Client: The target is a DNA-binding Lrp family transcriptional regulator from Actinomycetes. How does a minibinder satisfy the hydrogen-bonding groups of an exposed strand while also covering the greasy side chains beside it?

Target sequence: MVHAYILIQTEVGKAAAVAASIGEIAGVTKAEDVTGPYDVIVRAEANTVDELGRLVVARVQSVDGITRTLTCPVVNL

Starting binder: SNVNVSVRLFEEGGKLKILIMVEGKYDDLLFAAVRILRELGRKISFDELFNELKEKRPDYDEDVIREFVSAVISVLRNQ

Modelled complex:
Amino acid sequence: MVHAYILIQTEVGKAAAVAASIGEIAGVTKAEDVTGPYDVIVRAEANTVDELGRLVVARVQSVDGITRTLTCPVVNL
Amino acid sequence: SNVNVSVRLFEEGGKLKILIMVEGKYDDLLFAAVRILRELGRKISFDELFNELKEKRPDYDEDVIREFVSAVISVLRNQ
Repeated sequence: MVHAYILIQTEVGKAAAVAASIGEIAGVTKAEDVTGPYDVIVRAEANTVDELGRLVVARVQSVDGITRTLTCPVVNL
Repeated sequence: SNVNVSVRLFEEGGKLKILIMVEGKYDDLLFAAVRILRELGRKISFDELFNELKEKRPDYDEDVIREFVSAVISVLRNQ
């Protein structure tokens, strides 16, 4: 099991809609609209790194209203 | 090119962990690197990581890959 955090900036006024859309994606364990320099914080997990990467790149990043993302996988060495 | 990559090593629960943070346009490179690091471990050399990433993601410029690898390896070697 591997996981990542994604910090998301949205179009003005879109944070709640983006959080709700991302929260529907399988493998997303948390998606919350927040205050601060980012508008949505996401936690995602998958069984493999390849699955996690596809989830983030193909599904999370495809949600309408996202302007920038910062991806933070946590990796055991 | 100027890849804004942030890398941190830390210990949690007796296990060494690496966090690599990049802007989303570099996510495919990031996840390829994460897989290689999990397979080959913390003692991976600059050349090993660079050559693996260049082979797996030739769509990224070599200068981008080199900058990314430099940041990761610098942190791994300073521990």

Consultant: The starting design pairs its second strand with the target's C-terminal strand and lays its first helix against the neighbouring target helix. Every structure and outcome here is computed, and none is measured.

Client: What does V22L do in the binder's second strand?

Consultant: It ranks higher and becomes the running best. Leucine keeps valine's backbone hydrogen bond to target T71, while binder F31 loses contact with target V49. These contacts don't explain the gain.

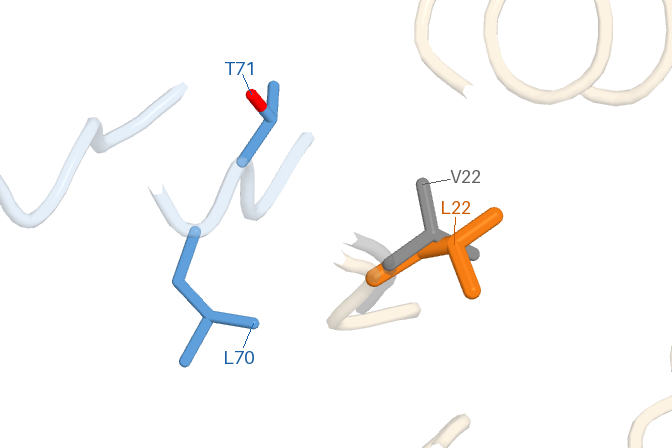
V22L beside target L70 and T71, with the old side chain gray, the new one orange and target residues blue. Throughout, dashed lines are the polar contacts of just the one model drawn; only those that persist from model to model count as bonds in the text.

Client: And adding I18L, earlier in that strand?

Consultant: The design is predicted to bind more tightly, so I18L stays. The residue keeps its backbone bond to target V75 and its packing against target L77, but no longer packs against V75. Binder F31 regains target V49, so moving the side chain's branch point may let the interface settle differently.

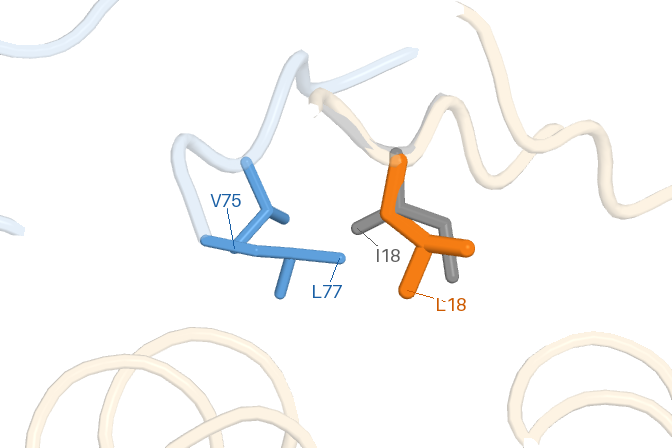
I18L with target V75 and L77.

Client: What about L9F/R35V/L76I, in the first strand, first helix and third helix?

Consultant: That step ranks lower and is dropped. Valine still touches target V49 but cannot make arginine's salt bridge to target D50. Binder F9 finds no stable partner, and I76 settles against target L77 while binder L16 loses its hold there. No single mutation can be blamed.

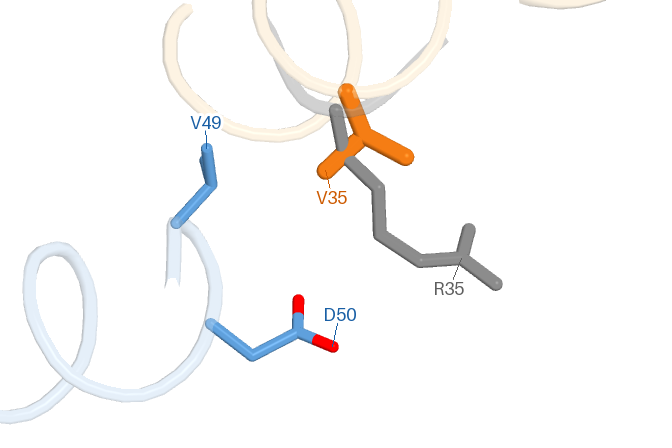
R35V with target V49 and D50.

Client: How does F31L fare in the first helix?

Consultant: It ranks far lower. Phenylalanine spans target V49, L52, G53, V56 and T71, whereas leucine reaches only V49. The backbone bonds from binder L22 and G24 to target T71 and T69 also go, suggesting that the ring both fills this hollow and steadies the adjacent strand pairing.

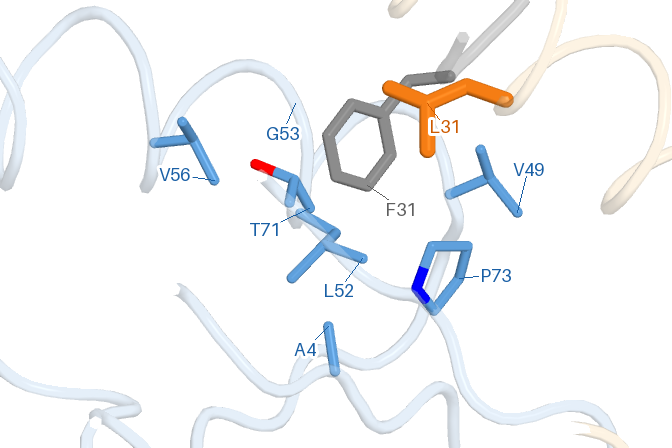
F31L among target V49, L52, G53, V56 and T71.

Client: And F31Y at the same position?

Consultant: It is predicted to bind more weakly, so phenylalanine stays. Tyrosine retains only target V49 and G53, and the same backbone bonds disappear. Its ring probably fills the space better than leucine, but the hydroxyl may be hard to accommodate in a largely nonpolar hollow.

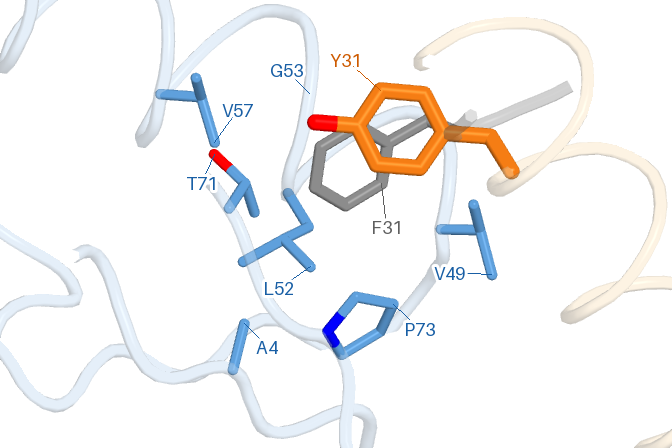
F31Y among target V49, L52, G53, V57 and T71.

Client: What happens with D27A, a helical turn earlier?

Consultant: The ranking is about the same, and the running best stands. Aspartate hydrogen-bonds to target Q61 and T71 and rests against V57, all of which alanine merely grazes. Binder G24 gains a backbone bond to target Q61, which may compensate.

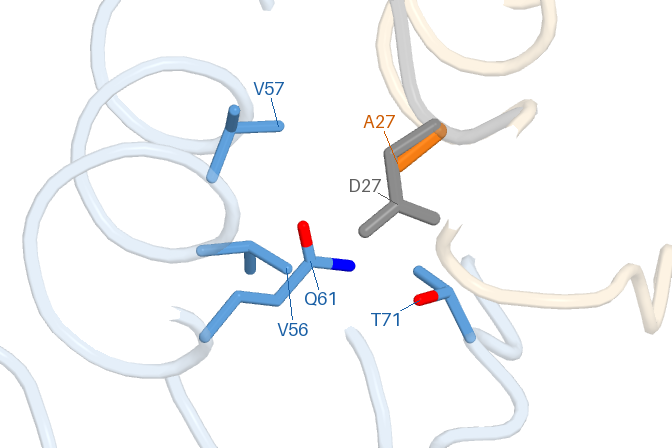
D27A with target V57, Q61 and T71.

Client: Back on the second strand, what does M21N do?

Consultant: Predicted binding is far weaker, and methionine stays. Asparagine keeps the contact with target C72 and even adds L70, so the contacts give no clear reason. One possibility is that a polar amide gives up water here without finding a hydrogen-bond partner. Asparagine also tends to suit strands poorly.

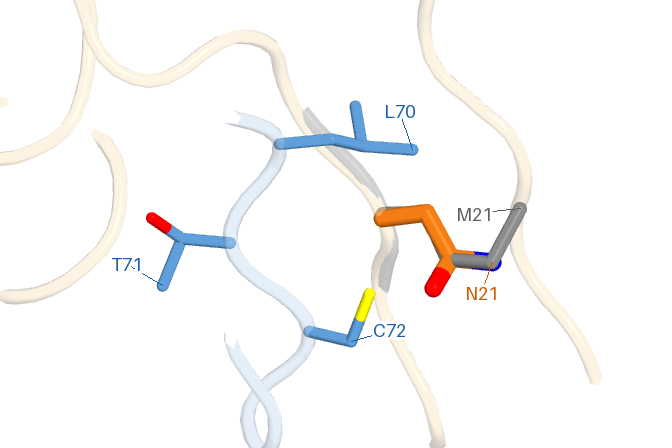
M21N beside target L70, T71 and C72.

Client: What about L16P, near the start of that strand?

Consultant: It ranks about level and isn't kept. Like leucine, proline lies against target L77 and makes a backbone bond with it. Proline has no amide hydrogen, so that bond presumably uses its carbonyl.

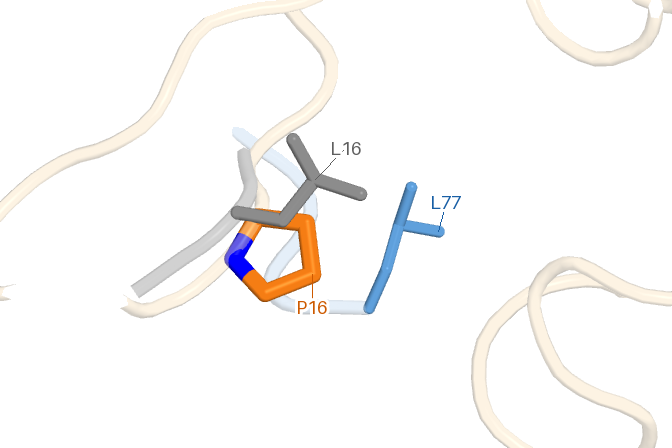
L16P next to target L77.

Client: And L16I/M21N/L30N, across the second strand and first helix?

Consultant: This step ranks far lower and is discarded. The original residues touch target L77, C72, and T71 with P73, respectively, but the variant has no reliable bound arrangement from which to read new contacts. M21N is already damaging alone, and the other mutations' shares can't be separated.

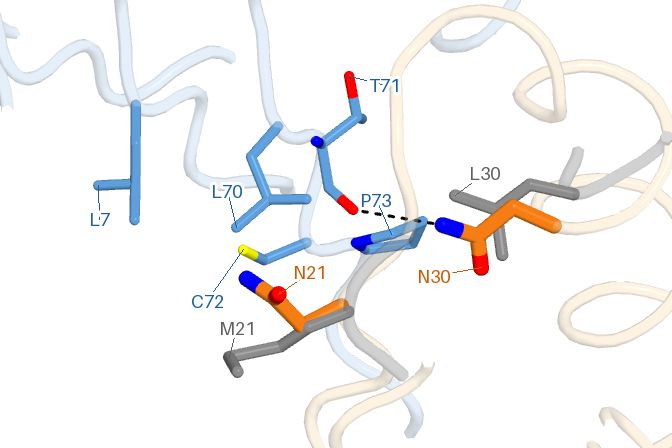
M21N and L30N with target L70, T71, C72 and P73.

Client: How does D27H compare, in the first helix?

Consultant: Predicted binding is essentially unchanged, so aspartate remains. Histidine trades the bonds to target Q61 and T71 for one to the G53 backbone, and lies against target G53, V57 and A58. Binder F31 gains target V57 but loses V49 and V56, so the gains and losses may cancel.

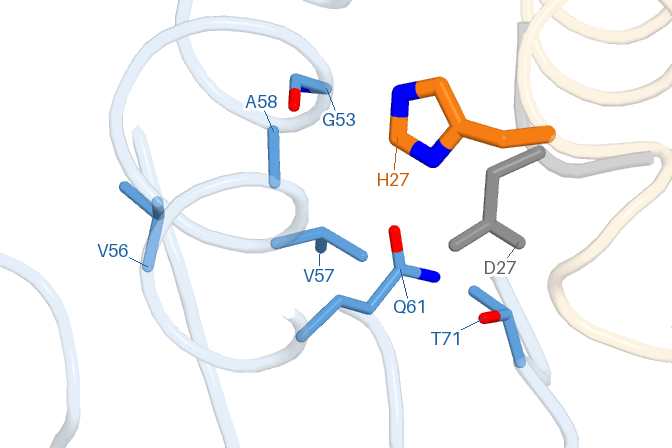
D27H among target G53, V57, A58, Q61 and T71.

Client: What does I20F do in the middle of the second strand?

Consultant: It ranks lower and is set aside. The backbone bond to target P73 persists, and the ring adds packing against target P73 and V75. Binder F31 loses target V49, so the extra bulk may disturb the neighbouring helix, though the contacts don't settle the cause.

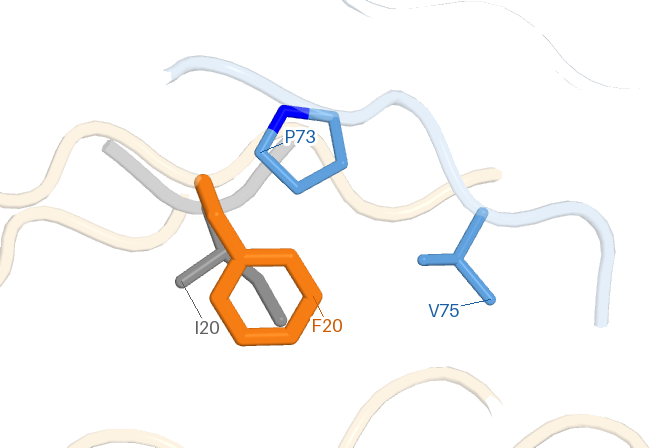
I20F with target P73 and V75.

Client: And R38L, further along the first helix?

Consultant: There is no appreciable change in rank, and it isn't adopted. Arginine touches target V2, while leucine touches target V75, apparently an even exchange.

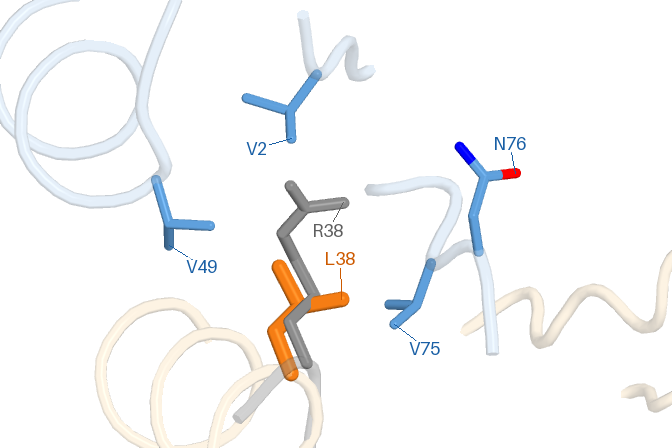
R38L near target V2, V75 and N76.

Client: What about R35W, a turn before it?

Consultant: It is predicted to bind about as tightly, leaving the running best in place. Tryptophan keeps the contact with target V49 and gives up the salt bridge to D50. That bridge seems dispensable, perhaps because water competes well for both charges.

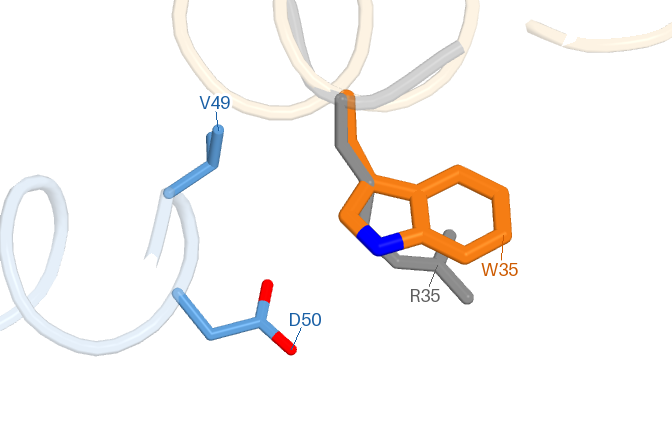
R35W beside target V49 and D50.

Client: How does L30W fare in the same helix?

Consultant: It ranks far lower, so leucine stays. Leucine sits against target T71 and P73, whereas with tryptophan the binder can't be placed with confidence. The large indole plausibly doesn't fit where the helix meets the paired strands.

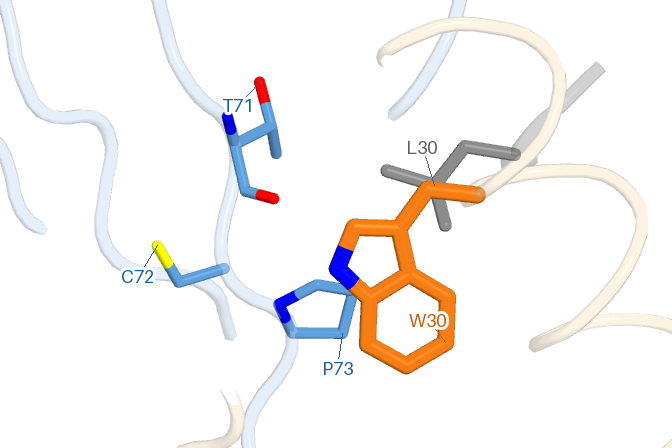
L30W with target T71, C72 and P73.

Client: And M21I, on the second strand?

Consultant: Weaker binding is predicted, and it is dropped. Isoleucine still touches target C72, but binder L22 and G24 lose their backbone bonds to target T71 and T69. Taken with M21N, this suggests that the position suits methionine's long, flexible, nonpolar chain, and that hydrophobicity alone isn't enough.

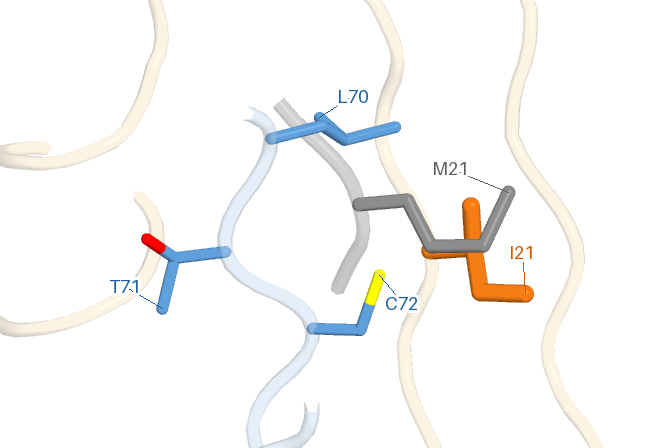
M21I beside target L70, T71 and C72.

Client: What does the charge reversal R38E do in the first helix?

Consultant: It is predicted to bind far more tightly and becomes the running best. In place of arginine's contact with target V2, glutamate lies against target N76 and hydrogen-bonds to both its backbone and its side chain. Binder L18, I20 and L37 also close around target V75, although F31 loses target V49. Since leucine here changes little, the gain probably comes from the carboxylate accepting hydrogen bonds more than from removing arginine.

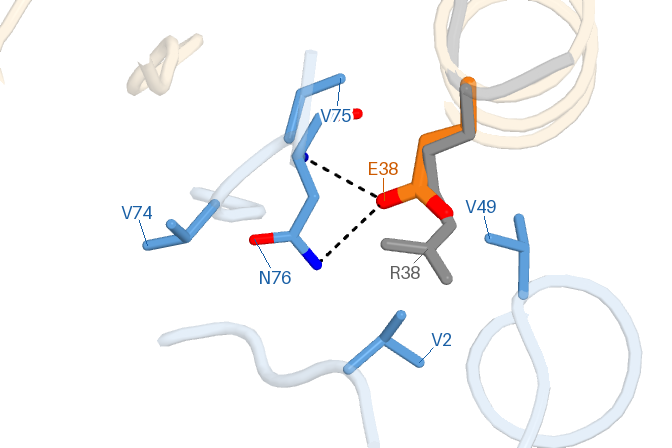
R38E near target V2, V75 and N76.

Client: What about adding L9A/K15R/E23D, in the first and second strands?

Consultant: The combination ranks higher and is kept. Binder R15 hydrogen-bonds to the backbone of target L77, where lysine has no lasting contact. Binder D23 preserves the salt bridge to target R68, and A9 loses leucine's faint touch on target L77. The new bond may help, but no mutation is isolated here.

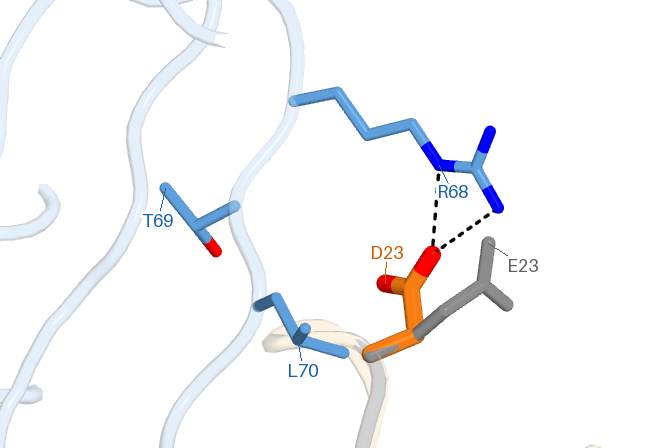
E23D with target R68, T69 and L70.

Client: Which design is best overall?

Consultant: It carries L9A/K15R/I18L/V22L/E23D/R38E, ranks far higher than the start and has a confidently predicted interface.

Final binder: SNVNVSVRAFEEGGRLKLLIMLDGKYDDLLFAAVRILEELGRKISFDELFNELKEKRPDYDEDVIREFVSAVISVLRNQ

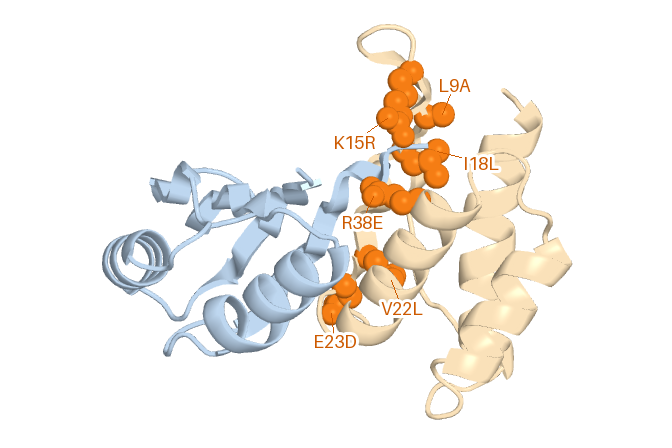
The final complex, with the target pale blue, the binder pale orange and side chains that differ from the start as orange spheres.

Client: So what does this target want from a binder?

Consultant: The predictions favor a backbone paired along target T69 to L77, with leucine at binder positions 18 and 22 and flexible methionine at 21, over target L70 and C72. On the binder's helix, they favor phenylalanine at 31 against target L52, G53, V56 and T71, a leucine-sized group at 30 against target T71 and P73, and glutamate at 38 to accept hydrogen bonds from target N76.

Binder positions 16, 27 and 35 tolerate the single mutations tried, even where polar contacts are lost. The predictions disfavor bulky aromatics at binder 20 or 30, asparagine or isoleucine at 21, and either a smaller side chain or an added hydroxyl at 31.